Designing a nanobody against a Paenibacillus FeS cluster biogenesis domain-containing protein

The target is an FeS cluster biogenesis domain-containing protein from Paenibacillus.

Target sequence: MQITLDQAAKEMISRQLGDQEGQLRLVYDTEGCGCYGITVLHIVNKPQPHDEKLLNDDFPFWVDPQHAVFYEDQLTLKGEPVTRSFKLSGQSQSYNLNMRLEDQR

Starting nanobody, numbered sequentially along the chain: EVQLVESGGGLVQPGGSLRLSCAASGFPFRDYSMAWFRQAPGKEREGVSGIIIRVGVTYYADSVKGRFTISSDNAKNTVYLQMNSLRPEDTAVYYCARGNNRYGYSLRPSRFPYWGKGTLVTVSS

Predicted complex (target, then binder):
Amino acid sequence: MQITLDQAAKEMISRQLGDQEGQLRLVYDTEGCGCYGITVLHIVNKPQPHDEKLLNDDFPFWVDPQHAVFYEDQLTLKGEPVTRSFKLSGQSQSYNLNMRLEDQR
Amino acid sequence: EVQLVESGGGLVQPGGSLRLSCAASGFPFRDYSMAWFRQAPGKEREGVSGIIIRVGVTYYADSVKGRFTISSDNAKNTVYLQMNSLRPEDTAVYYCARGNNRYGYSLRPSRFPYWGKGTLVTVSS
């Protein structure tokens, strides 16, 4: 499974990381009503023990393999600086058009 | 051993341009952030511009934004600072520095453990 970032996404993530180390985690959150999950991007110090690495040459990206089945094999992450959000999509569908970056370090 | 060698400093008139170079060796060039700092007489060292080599992200102090451009040539392990529209207040010793963080986004000197010897830039009529 692979994730590709546009330049805006790289800049937004770099700014949020600042001068502290961090890694990225795609989180499929089913809290709330329990009917539907939502994808959120977290900055974390360490991945969870069972996380699998996404192919990306820019940043260390991780995902829970139990949730990886919800995504296409090739993902695109685009940054939206005005709204301070991200668009996560695959080749055939979008997964979140207003995805938040949450710093959980 | 990490080595950073600055060059390109000199005397230039206000409104002029200079290009500084920093030749880097002794480490995997793509795996670190790098930055330019400057120190004017009687002042503390201040950040000028930085680059995160792996992702191609650049950033600038407000005082130089729009006038200075940082870039890199990864094949030559070299970082550049193009300085345009130079002013007398840009007069300083300019230092190349290497961070300890692959993804660092900082112009704080304490985040940069490795430094070159500096190159003097004098902007005077």

All structures and binding effects here are computed predictions, and none is an experimental measurement.

Round 1 makes Tyr103Phe and Tyr105His in the binder's CDR3, and predicted affinity is much lower. Tyr103 lies against the target's Leu17, Asp58, Phe59 and Pro60 and hydrogen bonds to the Asp58 backbone. Tyr105 rests on target Ser14, Arg15 and Gly18, bonding to Arg15 and, backbone to backbone, to Gly18. Phenylalanine lacks the hydroxyl and histidine has a smaller ring, so either could weaken the fit. The variant has no reliable pose, and the starting nanobody remains the working design.

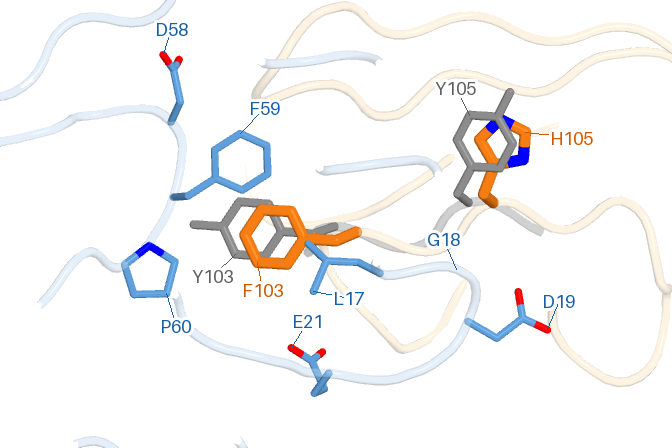
Tyr103Phe and Tyr105His near target Leu17, Gly18, Asp58 and Phe59, with old side chains gray, new ones orange and target residues blue. Each close-up shows one of several predicted models, with close polar atoms joined by dashes; the text goes by what most predictions agree on, which may be fewer bonds.

Round 2 pairs Ile52Val in CDR2 with Gly104Pro in CDR3. Predicted affinity is again far lower, with no dependable pose. Ile52 only grazes the target's Ser14, and Gly104 its Gly18, so lost contacts explain little. Proline restricts the backbone and may distort the loop between the two tyrosines, though the shorter valine could also contribute.

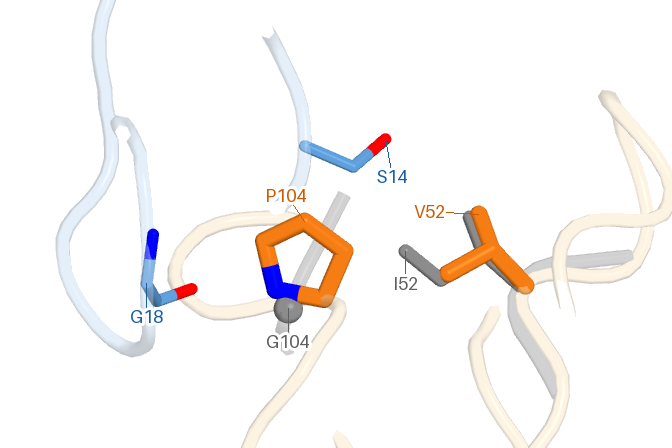
Gly104Pro and Ile52Val laid onto the earlier pose, near target Ser14 and Gly18.

With Gly104Asn and Arg108Lys, both in CDR3, round 3 gives higher predicted affinity. Asn104 brushes target Asp19 as well as Gly18, while Lys108 loses arginine's salt bridge to Asp19. Elsewhere in the binder, Val55 gains contact with target Lys10, but Tyr103 stops packing on Asp58 and Ser106 on Asp19. These mixed changes do not explain the gain. Both replacements enter the working design.

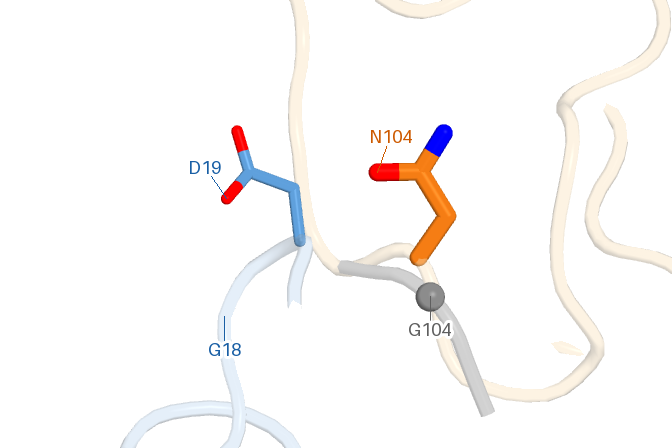
Gly104Asn beside target Gly18 and Asp19.

Round 4 tries Val55Tyr in CDR2 and Tyr105Ser, and predicted affinity falls sharply. Val55 nestles against the target's Lys10, Asp58 and Phe59, where tyrosine may be too bulky. Serine removes the ring that covers the end of the target helix at Ser14 and Arg15. No convincing pose emerges to separate these possibilities, and the pair is discarded.

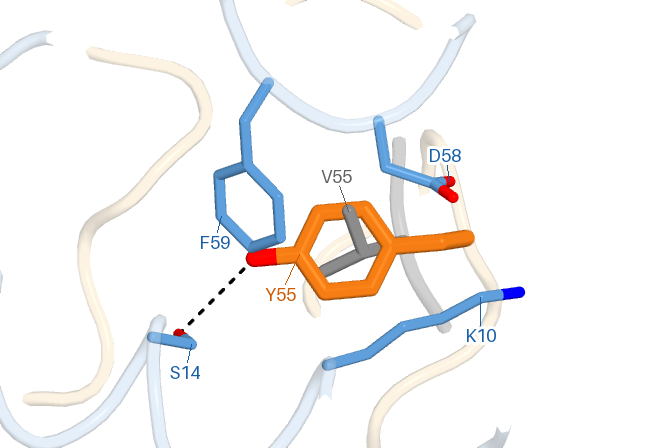
Val55Tyr near target Lys10, Ser14, Asp58 and Phe59.

Round 5 introduces Asn101Asp and Tyr103Asp in CDR3. The result is much lower predicted affinity and no settled pose. Asn101 touches the target's Glu21, so an aspartate there would face a like charge. Aspartate at 103 would replace the ring on target Leu17 and Phe59 with a charge close to Asp58. Both seem poorly suited to this acidic, partly hydrophobic surface.

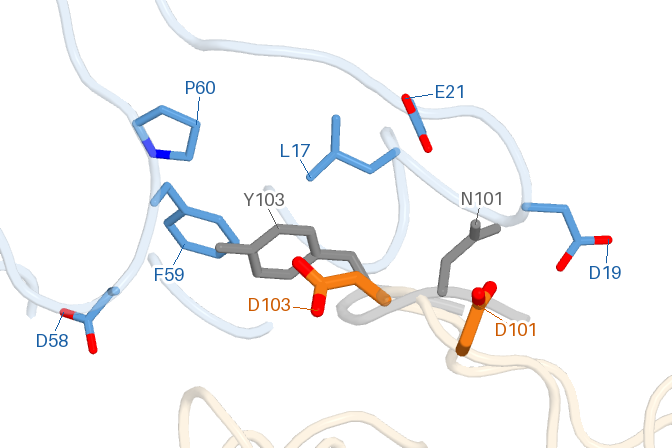
Tyr103Asp and Asn101Asp near target Leu17, Asp19, Glu21, Asp58 and Phe59.

In round 6, Val55Phe and Tyr105Glu leave predicted affinity far lower. Another ring takes valine's place by target Lys10, Asp58 and Phe59. Glutamate might in principle pair with target Arg15, but it lacks tyrosine's flat packing surface. As in round 4, the model cannot place the binder with confidence, and either crowding at 55 or ring loss at 105 could be responsible.

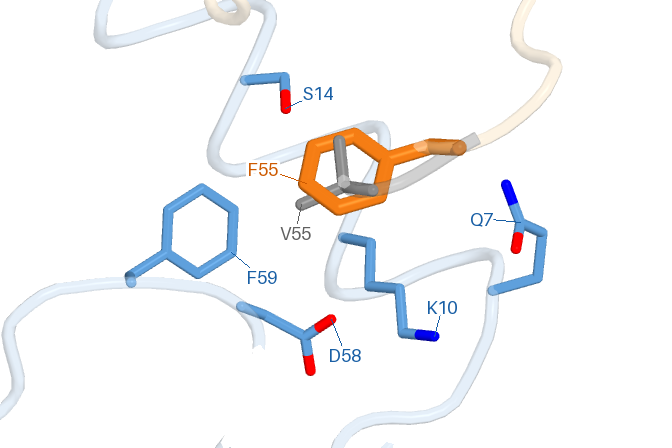
Val55Phe near target Gln7, Lys10, Ser14, Asp58 and Phe59.

Round 7 combines Gly56Val in CDR2 with Tyr105Phe, and predicted affinity is lower. Val56 keeps the backbone hydrogen bond to target Gln7. Phe105 keeps the packing on Ser14, Arg15 and Gly18 and the backbone bond to Gly18, so the contacts offer no explanation. The missing hydroxyl or a branched side chain in the CDR2 turn may carry a cost. The working design is unchanged.

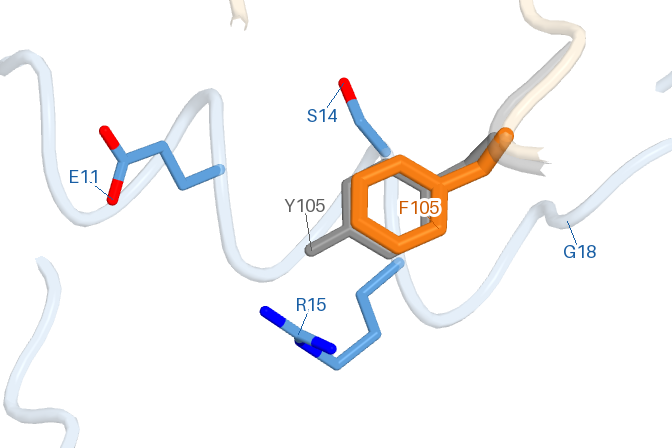
Tyr105Phe beside target Glu11, Ser14, Arg15 and Gly18.

Round 8 puts Tyr103Arg and Ser106Lys into CDR3. Predicted affinity drops steeply, and no credible pose remains. Ser106 has only a glancing contact with target Asp19, which lysine might have strengthened. Arginine, however, removes the aromatic ring from target Leu17 and Phe59. Complementary charge apparently does not compensate, although the lysine may itself be disruptive.

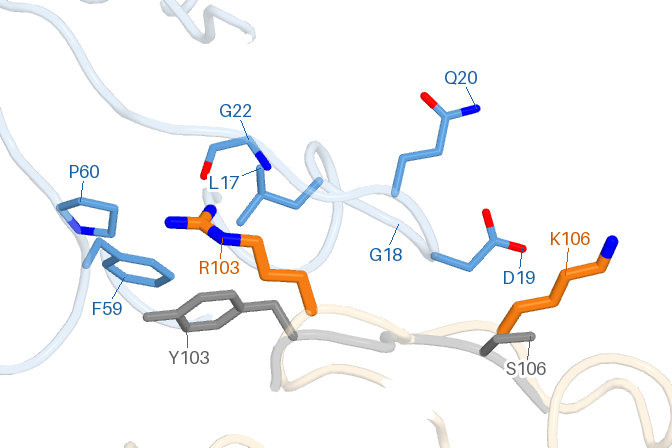
Tyr103Arg and Ser106Lys laid onto the earlier pose, near target Leu17, Asp19, Phe59 and Pro60.

Round 9 makes Asn101Leu alone, and predicted affinity is higher. Where asparagine touches only the target's Glu21, leucine lies along Asp19, Gln20 and Glu21, and the binder's Tyr103 recovers its packing on Asp58. Even polar residues offer backbone and methylene surfaces, which leucine probably covers better. The gain belongs to this single replacement, which joins the working design.

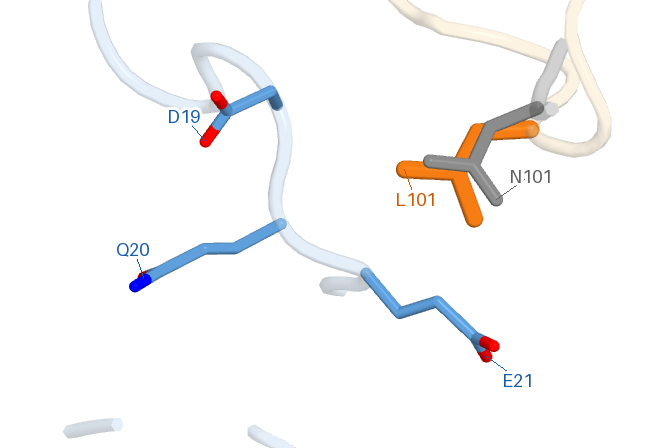
Asn101Leu beside target Asp19, Gln20 and Glu21.

Tyr105Arg and Pro109Glu follow in round 10, giving much lower predicted affinity. Arg105 retains the backbone bond to target Gly18 and still touches Arg15, but loses the hydrogen bond to Arg15 and the packing on Ser14 and Gly18. It also brings positive charges together, a likely penalty. The binder's Leu101 slips off Gln20. Position 109 of CDR3 has no lasting target contact either way, though losing proline could loosen the loop.

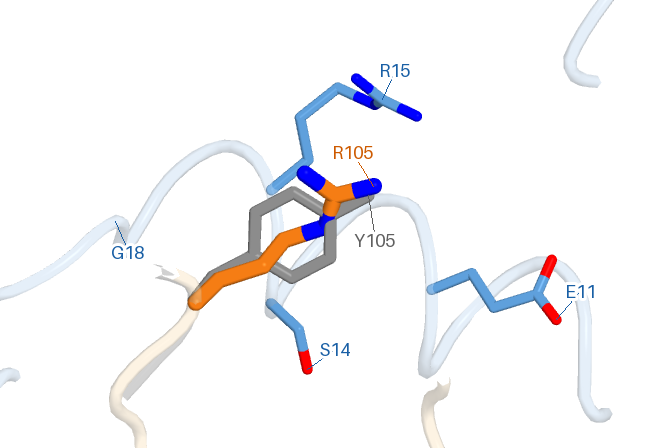
Tyr105Arg beside target Glu11, Ser14, Arg15 and Gly18.

Round 11 tests Gly56Asp in CDR2 and Ser110Glu in CDR3, and predicted affinity comes out higher. Asp56 makes the same backbone hydrogen bond to target Gln7 as glycine, and neither residue at 110 holds a target contact. Any benefit from loop shape or overall charge is therefore conjecture. Both replacements are carried forward.

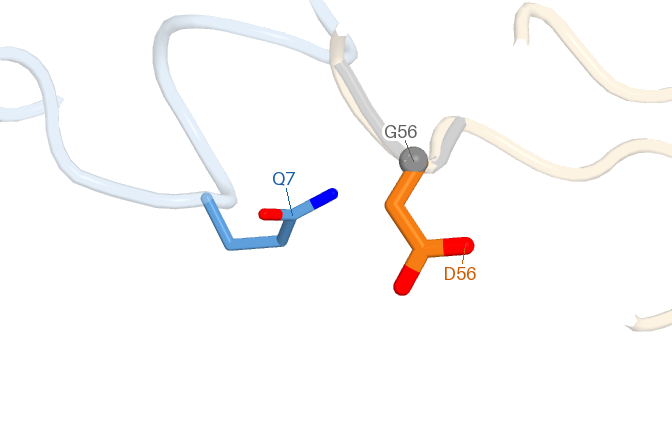
Gly56Asp beside target Gln7.

Round 12 brings Arg102Pro and Arg111Lys into CDR3, with predicted affinity essentially unchanged. Position 102 makes no persistent target contact before or after. Arg111 both touches target Asp19 and forms a salt bridge with it, whereas lysine only touches it. The bridge may be dispensable, or proline may offset its loss. Neither replacement is kept.

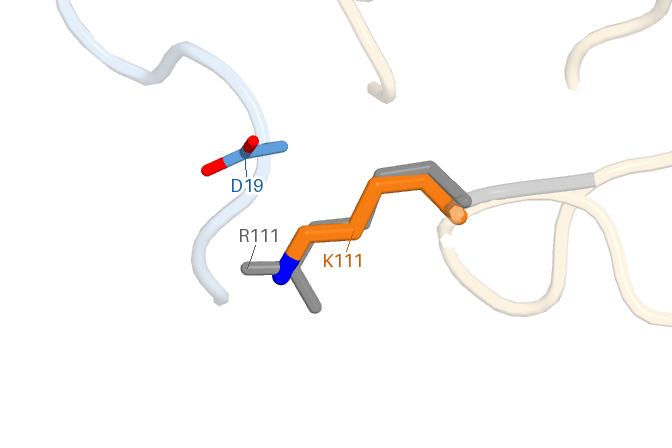
Arg111Lys beside target Asp19.

In round 13, Arg111Lys comes with neighboring Phe112Tyr, and predicted affinity is higher. Lys111 again rests on target Asp19 without the salt bridge, and position 112 has no regular target contact with either ring. Comparison with round 12 suggests that the accompanying replacement matters, perhaps through CDR3 shape, but no new contact accounts for the gain. The working design takes both.

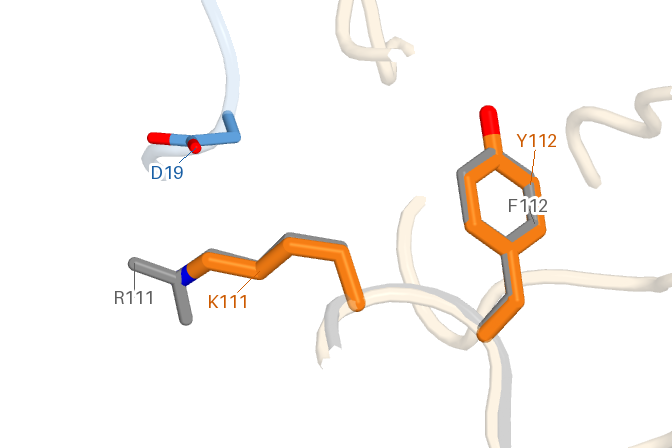
Arg111Lys and Phe112Tyr, with target Asp19.

Round 14 combines the reversion Asp56Gly with Leu101Arg. Predicted affinity is far lower. Gly56 keeps the backbone bond to target Gln7. Arg101 trades leucine's packing for a hydrogen bond to the Asp19 backbone and a salt bridge to Glu21. The binder's Lys111 also gains a bridge to Asp19, while Ser106 loses contact with it. Exposed salt bridges compete with water and may be worth less than the lost packing, though the reversion could share the blame.

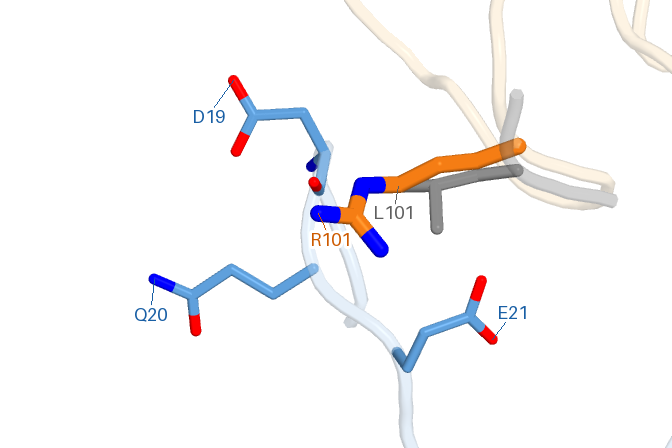
Leu101Arg beside target Asp19, Gln20 and Glu21.

For Val55Ile and Tyr103Trp in round 15, predicted affinity is much lower. Ile55 preserves valine's packing and its backbone bond to target Gln7. Trp103 still covers Leu17, Phe59 and Pro60, but leaves Asp58 and bonds to the Gln20 backbone instead. The binder's Arg30 in CDR1 and Arg54 in CDR2 lose their salt bridges to target Asp57, and Arg54 its bond to that residue's backbone. The added bulk may push this target loop away from the binder.

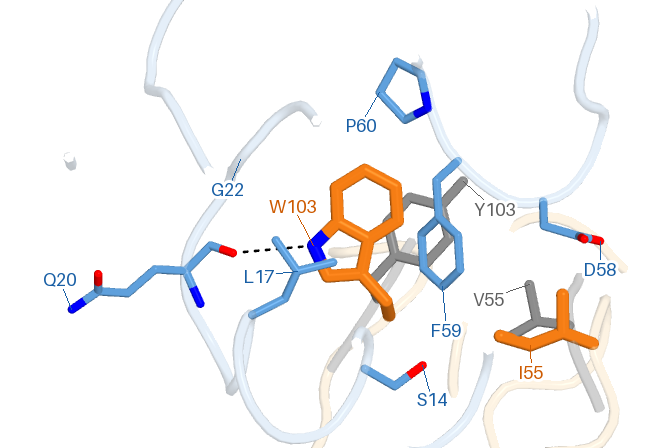
Tyr103Trp and Val55Ile near target Leu17, Gln20, Asp58, Phe59 and Pro60.

Round 16 places Asp56His and Val57His in CDR2, and predicted affinity is far below the working design's. His56 retains the backbone bond to target Gln7. Val57 sits on the helix at Lys10, Glu11 and Ser14, whereas His57 leaves Lys10, touches Glu11 and Arg15, and hydrogen bonds to Ser14. The binder's Tyr105 loses its packing on Ser14 and Tyr103 on Pro60. The larger side chain at 57 may disturb the tyrosines, though removing Asp56 could also matter.

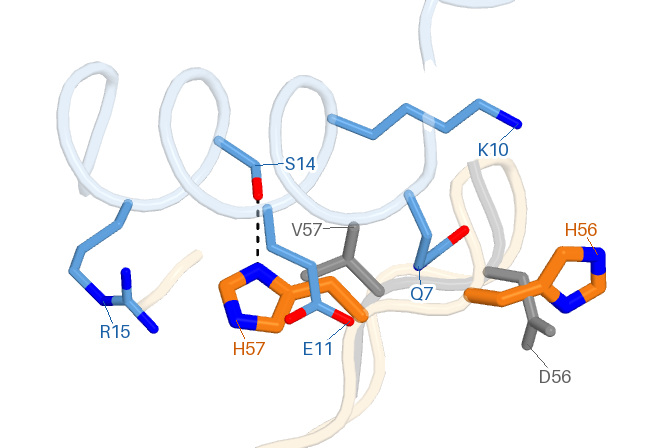
Val57His and Asp56His near target Gln7, Lys10, Glu11, Ser14 and Arg15.

The best design overall comes from round 13 and carries Gly56Asp, Asn101Leu, Gly104Asn, Arg108Lys, Ser110Glu, Arg111Lys and Phe112Tyr. Its predicted affinity is much higher than the starting nanobody's, and its interface is modelled confidently. In this model Lys108 does form a salt bridge with target Asp19.

Final sequence: EVQLVESGGGLVQPGGSLRLSCAASGFPFRDYSMAWFRQAPGKEREGVSGIIIRVDVTYYADSVKGRFTISSDNAKNTVYLQMNSLRPEDTAVYYCARGNLRYNYSLKPEKYPYWGKGTLVTVSS

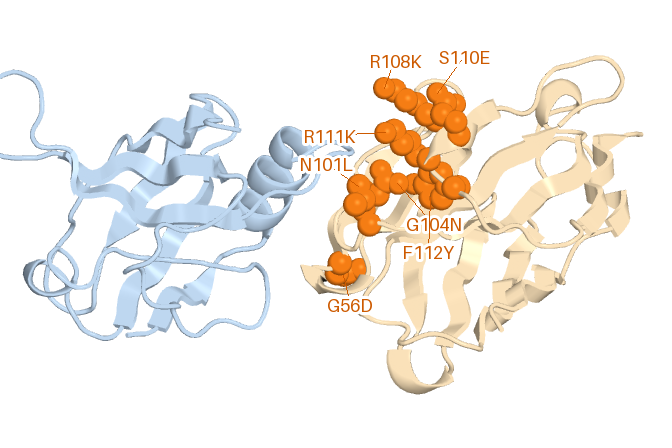
The final complex, with the target pale blue, the binder pale orange and side chains that differ from the start as orange spheres.

For this target, the predictions favor tyrosine at binder position 103, covering Leu17 and Phe59 and bonding to the Asp58 backbone, and at 105, covering Ser14, Arg15 and Gly18. Every variant altering either has lower predicted affinity, though each includes another replacement. Compact valines at 55 and 57 suit the helix around Lys10, while the backbone at 55 and 56 holds Gln7. Leucine at 101, along the target's Asp19 to Glu21, is the best-isolated improvement. Around the edge, binder Arg30 and Arg54 pair with Asp57, and lysines at 108 and 111 meet Asp19.

The predictions argue against larger side chains at 55 and 57, charges at 101, 103 or 105, and possibly proline at 104. They favor close, mostly uncharged packing at the center, and give no support to trading it for extra salt bridges.